# A nanobody against a cupin domain-containing protein from Halomicrobium

Target, a cupin domain-containing protein from Halomicrobium: MSEPLVRSASEIEYETVDAAEGLEKGVLLNEDHGAPNVAIRRFTLAAGGEVPRHTNEIEHEQHVLAGEYTVGIEGEEYEVEAGDSIHVPAGATHWYENDGDERAAFLCAVPTGDDSIELVDDE

Starting nanobody, numbered sequentially along the chain: EVQLVESGGGVVQPGGSLRLSCVASRIRFGNSWMAWYRQTPGNQRDWLATILSPDTGKYADSVKGRFTVSRDNAKNTVYLQMNSLRPEDTALYYCRDEWDSYWGQGTLVTVSS

Predicted complex (target, then binder):
Amino acid sequence: MSEPLVRSASEIEYETVDAAEGLEKGVLLNEDHGAPNVAIRRFTLAAGGEVPRHTNEIEHEQHVLAGEYTVGIEGEEYEVEAGDSIHVPAGATHWYENDGDERAAFLCAVPTGDDSIELVDDE
Amino acid sequence: EVQLVESGGGVVQPGGSLRLSCVASRIRFGNSWMAWYRQTPGNQRDWLATILSPDTGKYADSVKGRFTVSRDNAKNTVYLQMNSLRPEDTALYYCRDEWDSYWGQGTLVTVSS
């Protein structure tokens, strides 16, 4: 059983996501913090920022914390704002665009990966 | 513990090619953007490329057209194919798991005559 943990907001290290424009990411909780099944990340998307079309093999569950922006999912576009929740299905092509003049922020919760993977070539 | 292990570095002449590999363990390989960075002494790590989807990568201008990223999910491996290498490509090359912020140990590429 992992130990209880509270991380203060000031402990979170935010990093620029170089393949996107104006996107920063903070790892809130994951396996390094004793959470074996779910990771939670906080993203900020600057005014005029964008995240290119991409896919992930896992689903993403998101909740908008601040601002508003557009989410594209599998050819449909959604305008979202603080308080909205978003389900991005596994494998779905998606992208984000903040055409507004204020920074947006959202949480992203995802299942974590397997505890370990034995390599086929067996090192 | 999550591990990212780069390999394939070495010494090559200008105009040559190398293929770097990065093997990931203890993570589900499709859970994150896999990216390549490089670092020269006294400088920050520079972003080079990120795999956005199985058939799509995004590249820094300095390497676009010369470097190609790819992945083999069955082997938990991401590759960086480097062509038309120049002396300024000499650096320590790192693989990164972008979403969970993990780094590999790096593999050295030296481009010299």

All structures and outcomes described here are computed predictions about the binding interface, not measurements.

## CDR1, CDR2 and the target's H54 loop

The starting nanobody is the first reference, the design from which a variant is made and with which it is compared. The first replacement is G30A in CDR1, where the glycine forms a backbone-to-backbone hydrogen bond with target E57. Predicted affinity is essentially unchanged. The alanine rests against E57 without that bond, and binder R28 picks up a contact with target T112. The small gains and losses may cancel, and G30 stays.

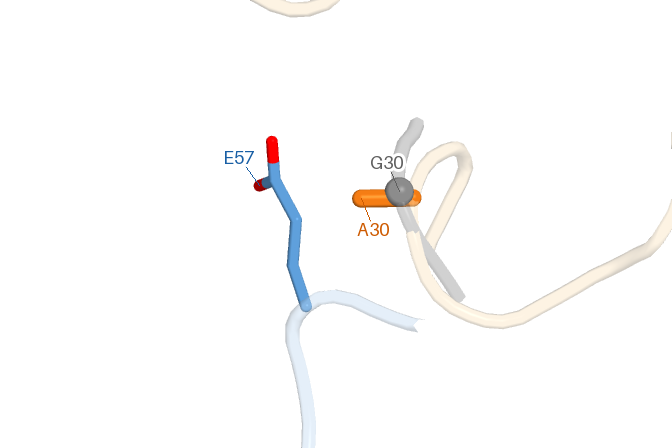
G30A beside target E57, with the old side chain in gray, the new one in orange and target residues in blue. These views use one predicted model apiece and draw its polar contacts as dashes; a bond that most other predictions lack is treated as absent in the text.

The next variant combines W33G and S101A. In CDR1, W33 lies against target V17, A19, V51, P52 and H54, while S101 in CDR3 hydrogen-bonds to target E15 and K25. The result is a large predicted loss, with no reliable binding pose. Removing both a broad nonpolar ring and a bonding hydroxyl probably leaves too little to hold the nanobody in place, although their shares cannot be separated.

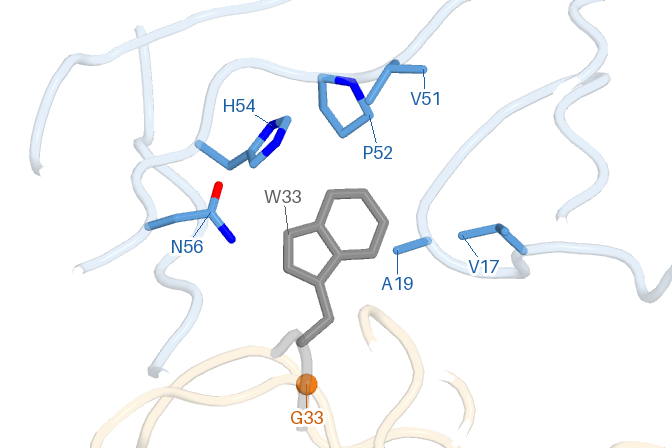
W33G among target V17, A19, V51, P52 and H54.

S53H replaces a CDR2 serine that sits against target T55. Predicted affinity falls sharply, and the complex can no longer be modelled with confidence. A plausible reason is that the rigid imidazole ring is too bulky for a site so close to the target's loop.

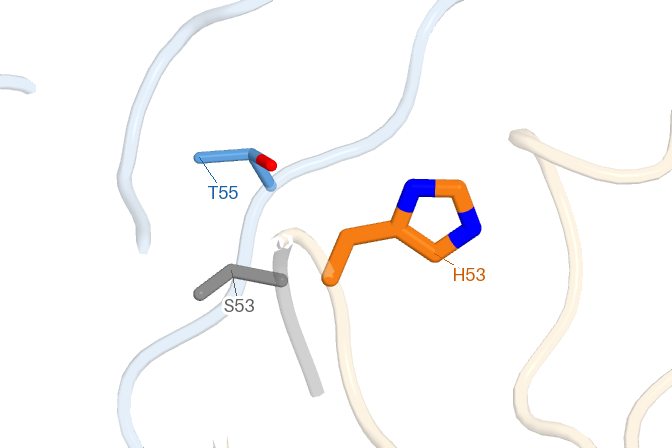
S53H next to target T55.

L52M and Y102L come together. Binder L52 touches target P52 and H54 and makes a backbone hydrogen bond with T55; binder Y102, in CDR3, lies against target D32 and hydrogen-bonds to it. The modelled interaction gets weaker. Methionine retains only the P52 contact, and L102, lacking a hydroxyl, has no stable partner. Binder S53 now bonds to the T55 backbone, but binder G30 loses its bond to E57 and W33 slips off P52. Either replacement could account for the decline.

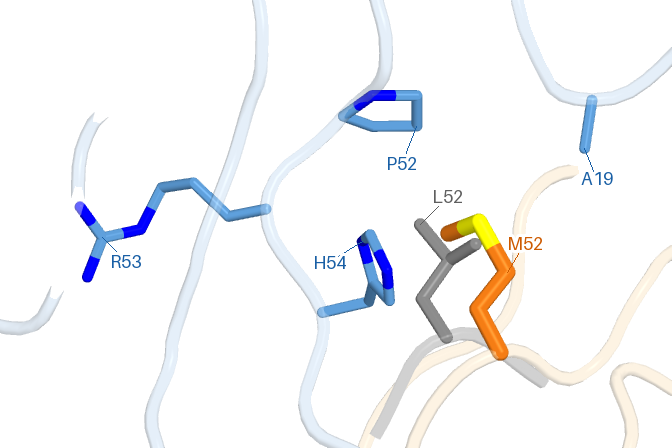
L52M with target A19, P52, R53 and H54.

W33P removes the tryptophan from the patch around target V17 and H54, and T50H changes a CDR2 threonine that touches target A19. Predicted affinity drops steeply, leaving no dependable pose. Proline cannot cover the same surface and constrains the backbone, while histidine may crowd A19.

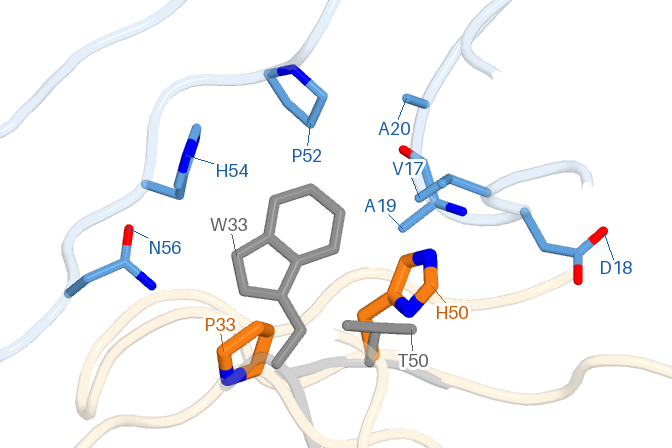
W33P and T50H laid onto the reference pose, near target V17, A19, P52 and H54.

Another variant pairs W33F with L52M, changing both of the binder side chains that meet target P52 and H54. The predicted loss is large, and the position of the nanobody becomes uncertain. Both new residues are hydrophobic, which suggests that this patch needs a particular shape as well as nonpolar character.

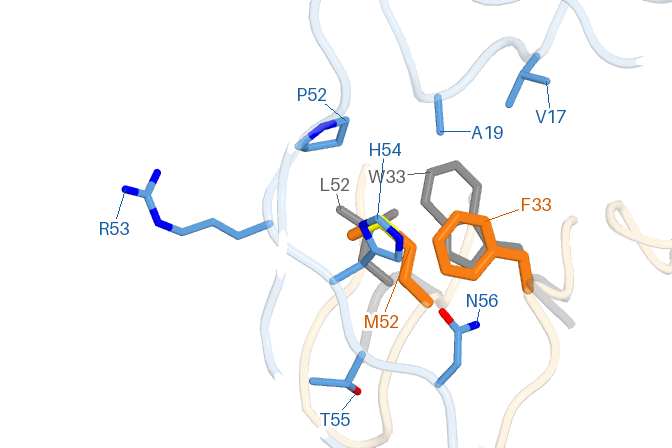
W33F and L52M superimposed on the reference pose, with target V17, A19, P52 and H54.

L52N puts an amide in place of the leucine against target P52 and H54, and S101G removes the serine that bonds to target E15 and K25. The modelled interaction becomes much weaker, with no convincing pose. Asparagine is probably a poor partner for a proline ring, and glycine has no hydroxyl to offer, so both regions may suffer. None of these variants is carried forward.

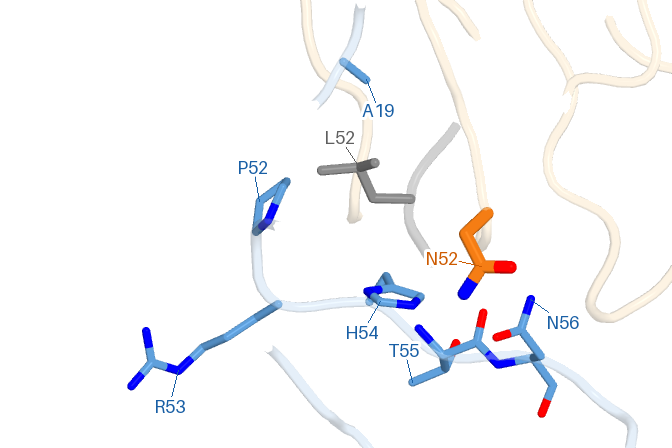
L52N placed on the reference pose, beside target P52, H54 and T55.

## Charged side chains and the CDR1 contacts

R96K changes a CDR3 arginine that forms a salt bridge with target E15 but also lies near the positive charge of target K25. This gives a predicted gain. Lysine keeps the salt bridge without the close approach to K25, and binder S53 trades its packing against T55 for a hydrogen bond to that residue's backbone. The smaller charged group probably preserves the attraction while easing the repulsion. This variant becomes the reference.

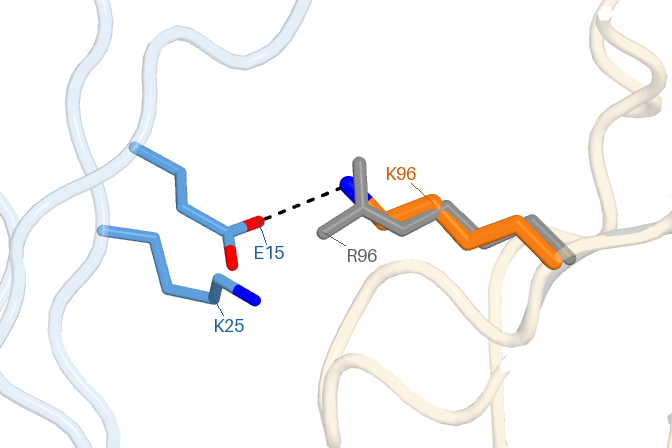
R96K with target E15 and K25.

N31S shortens a CDR1 residue that touches target I58, and W33L puts a leucine where the tryptophan spans target V17, A19, V51, P52 and H54. Predicted affinity falls a long way, and no trustworthy pose emerges. Leucine probably covers too little of the patch, though the serine may contribute to the loss. The reference is unchanged.

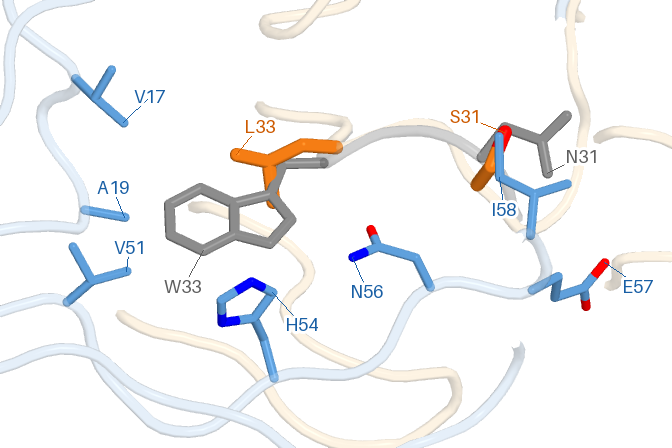
N31S and W33L laid onto the reference pose, with target V17, A19, V51, H54 and I58.

R28T and K58V each remove a positive charge. In the current reference, R28 in CDR1 forms a salt bridge with target E57, while K58 in CDR2 touches target A19 and hydrogen-bonds to its backbone. Predicted affinity rises. T28 makes no lasting contact, and V58 keeps only the packing against A19. The backbone bonds from binder G30 and L52 also disappear, as does the W33 contact with target P52. Valine is a reasonable neighbor for an alanine, but the contacts do not explain the gain, and neither replacement can be credited alone. Both enter the reference.

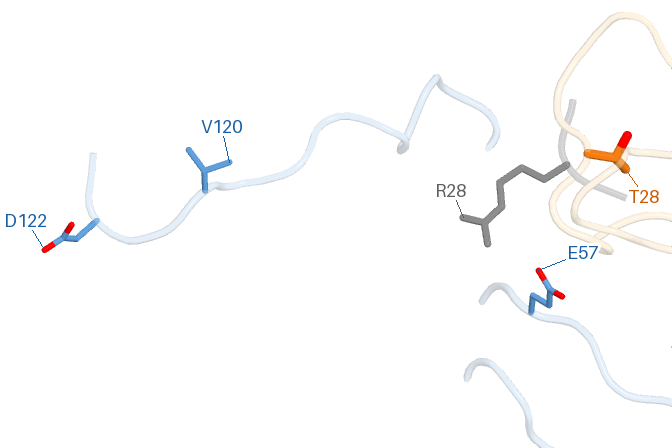
R28T with target E57, V120 and D122.

## CDR2 and the neighboring W33 patch

N31I makes the binder residue against target I58 hydrophobic. It comes with S53D, at a serine that now hydrogen-bonds to both the backbone and the side chain of target T55. The modelled interaction is about as strong as before. I31 still touches I58 and adds a backbone hydrogen bond to target N56, while D53 reproduces the serine's bonds. Aspartate apparently fits where histidine did not, perhaps because it is compact and accepts hydrogen bonds readily. The pair is not retained.

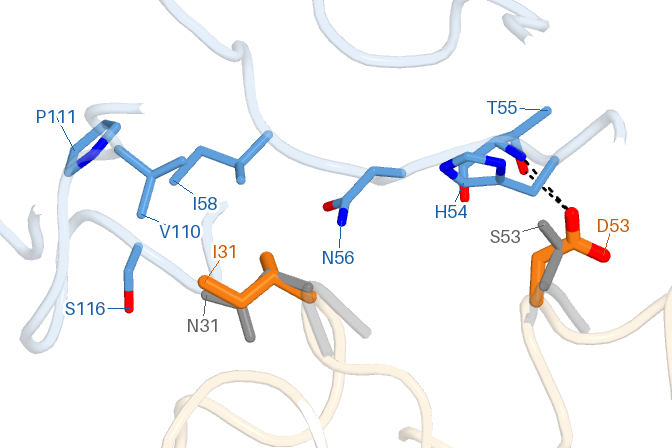
N31I and S53D near target T55, N56 and I58.

W33Y changes the ring lying on target V17, A19, V51 and H54, and T56D adds a charge at a CDR2 position that only grazes target R53. A large predicted loss follows, and the model settles on no clear pose. Tyrosine is narrower than tryptophan and may push its hydroxyl into a largely nonpolar patch. Any attraction between the aspartate and R53 fails to compensate, and the aspartate could itself be harmful.

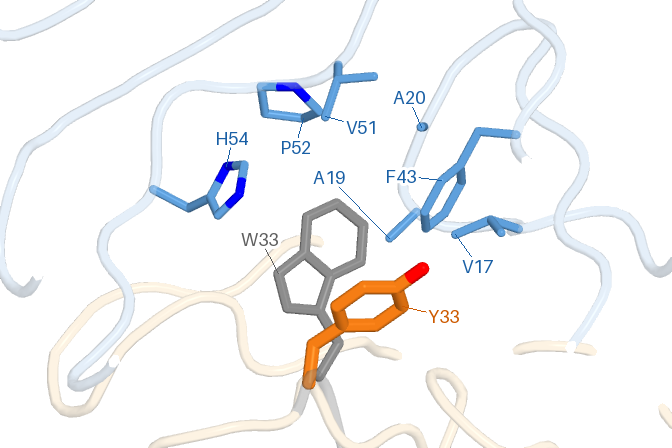
W33Y superimposed on the reference pose, among target V17, A19, V51 and H54.

S53D appears again, this time with P54R. The binder's serine hydrogen-bonds to target T55, which the adjacent proline hardly reaches. The modelled interaction gets stronger. D53 maintains the hydrogen bonds and packs against target H54 and T55, and R54 forms a salt bridge with target E57, the former partner of binder R28. Since S53D brought no net change alongside N31I, the new salt bridge is an attractive explanation, but P54R is not tested alone. Both replacements join the reference.

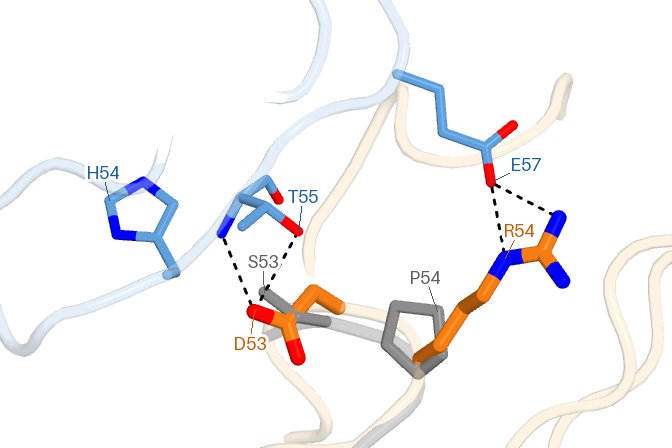
S53D and P54R with target H54, T55 and E57.

W33F is now made on its own, at the tryptophan covering target V17, A19, V51 and H54. Predicted affinity falls. Phenylalanine reaches A19 and H54 but no longer V17 or V51. Binder G30 regains its backbone bond with E57, while binder D53 loses its bond to the T55 side chain. The larger indole appears necessary to span the patch, in keeping with the losses in every other variant that replaces it.

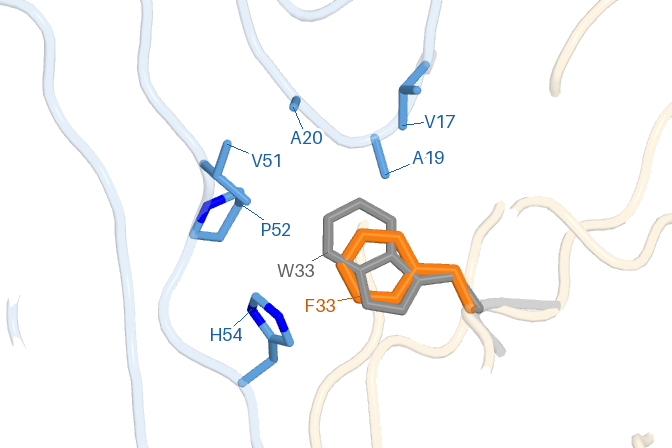
W33F among target V17, A19, V51 and H54.

L52F enlarges the binder leucine that rests on target P52 and H54. The predicted loss is large. Phenylalanine keeps these contacts and even adds target A19, but binder D53 loses its hydrogen bond to the T55 backbone. The ring may wedge CDR2 out of its preferred position, so that touching more of the target comes at the expense of fit.

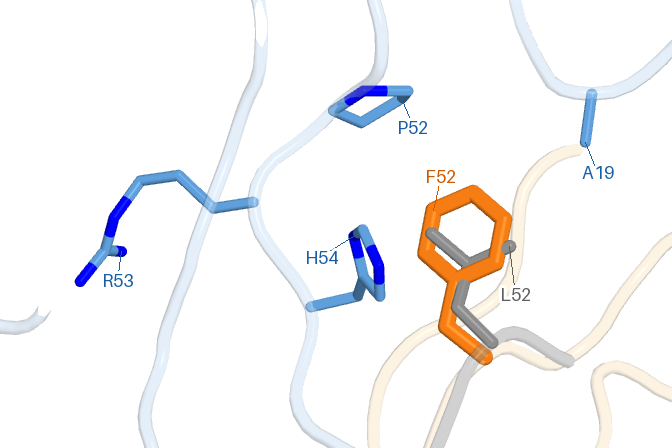
L52F beside target A19, P52 and H54.

L52I exchanges the same leucine, against target P52 and H54, for its isomer. Predicted affinity holds about level. Isoleucine touches the same residues, although binder D53 gives up its bond to the T55 side chain. Together with the methionine, asparagine and phenylalanine variants, this suggests a preference for a branched aliphatic group of about leucine's size. The reference keeps L52.

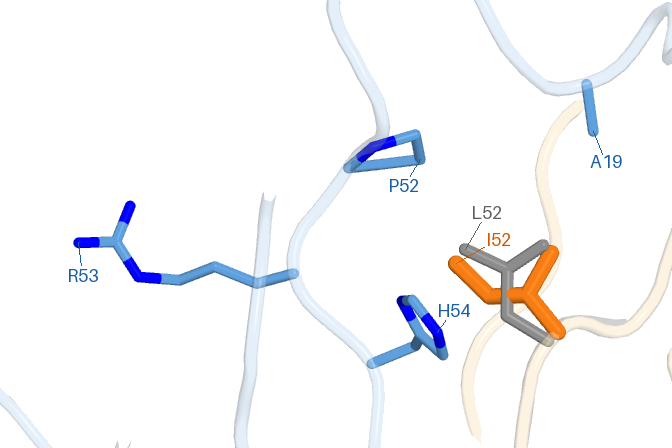
L52I beside target P52 and H54.

T50G removes the binder side chain that touches target A19. The modelled interaction weakens drastically, and no pose is predicted with confidence. So modest a contact hardly explains this alone. Glycine may leave a cavity and loosen the strand that supports CDR2, whereas the earlier histidine may have overfilled the same space.

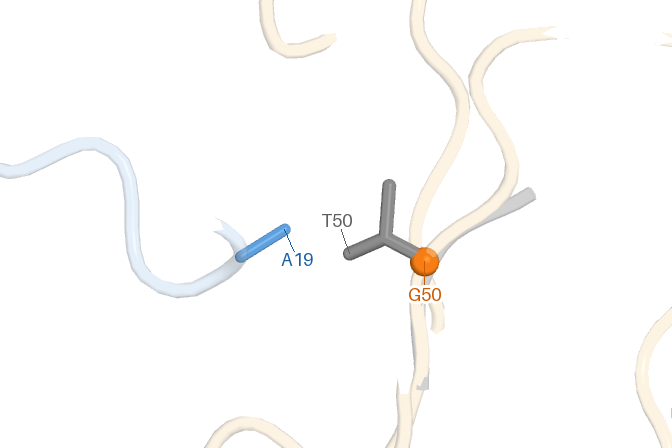
T50G laid onto the reference pose, next to target A19.

## CDR3 at target R41

D100L replaces a CDR3 aspartate that forms a salt bridge with target R41 and a hydrogen bond with target N30. Predicted affinity falls sharply. Leucine finds no steady contact, and the neighboring binder W99 loses both its packing against R41 and its backbone hydrogen bond to it. A new salt bridge between binder E98 and target K25 does not make up the difference. The aspartate probably both pairs with the arginine and helps position this part of CDR3, so it stays.

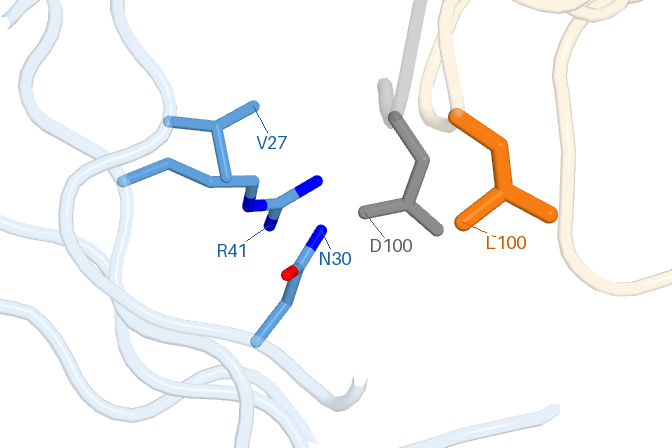
D100L with target V27, N30 and R41.

## The interface as a whole

The best design carries R28T, S53D, P54R, K58V and R96K. It shows a large predicted gain over the starting nanobody, and its interface is modelled with confidence.

Final nanobody: EVQLVESGGGVVQPGGSLRLSCVASRITFGNSWMAWYRQTPGNQRDWLATILDRDTGVYADSVKGRFTVSRDNAKNTVYLQMNSLRPEDTALYYCKDEWDSYWGQGTLVTVSS

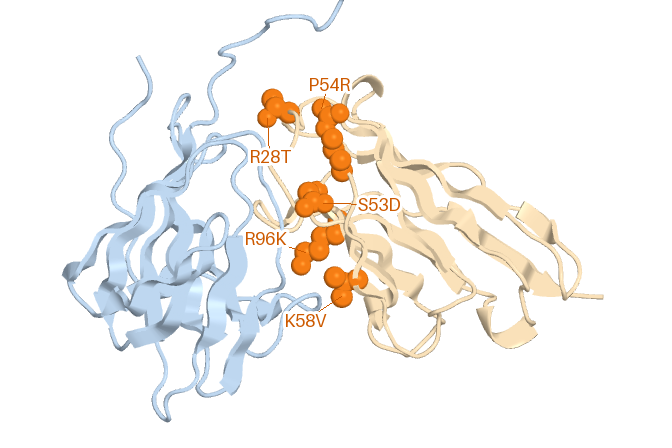
The final complex, with the target in pale blue, the binder in pale orange and the side chains that differ from the start as orange spheres.

The predictions favor a binder that fits closely over the target's V17, A19, V51, P52 and H54. This calls for tryptophan at binder position 33, leucine or isoleucine at 52 and a compact side chain such as threonine at 50. Binder W47 and V58 also pack against A19, and Y37 hydrogen-bonds to target D18, although W47 and Y37 are never varied.

Around this patch, the models favor well-placed polar groups. Binder position 53 suits serine or aspartate bonding to target T55, and arginine at 54 can pair with target E57. In CDR3, lysine at 96 reaches target E15 while keeping clear of K25, and aspartate at 100 engages R41 and N30 beside the packed ring of W99. The hydroxyls of binder S101 and Y102 also find partners, but are only ever removed together with other changes, so their individual value is less certain.

The changes to avoid, by these predictions, are a smaller side chain at binder position 33, an aromatic ring at 52, histidine at 53, glycine at 50 and a nonpolar residue in place of D100. At this target, predicted affinity follows fit and charge placement more closely than the sheer number of contacts.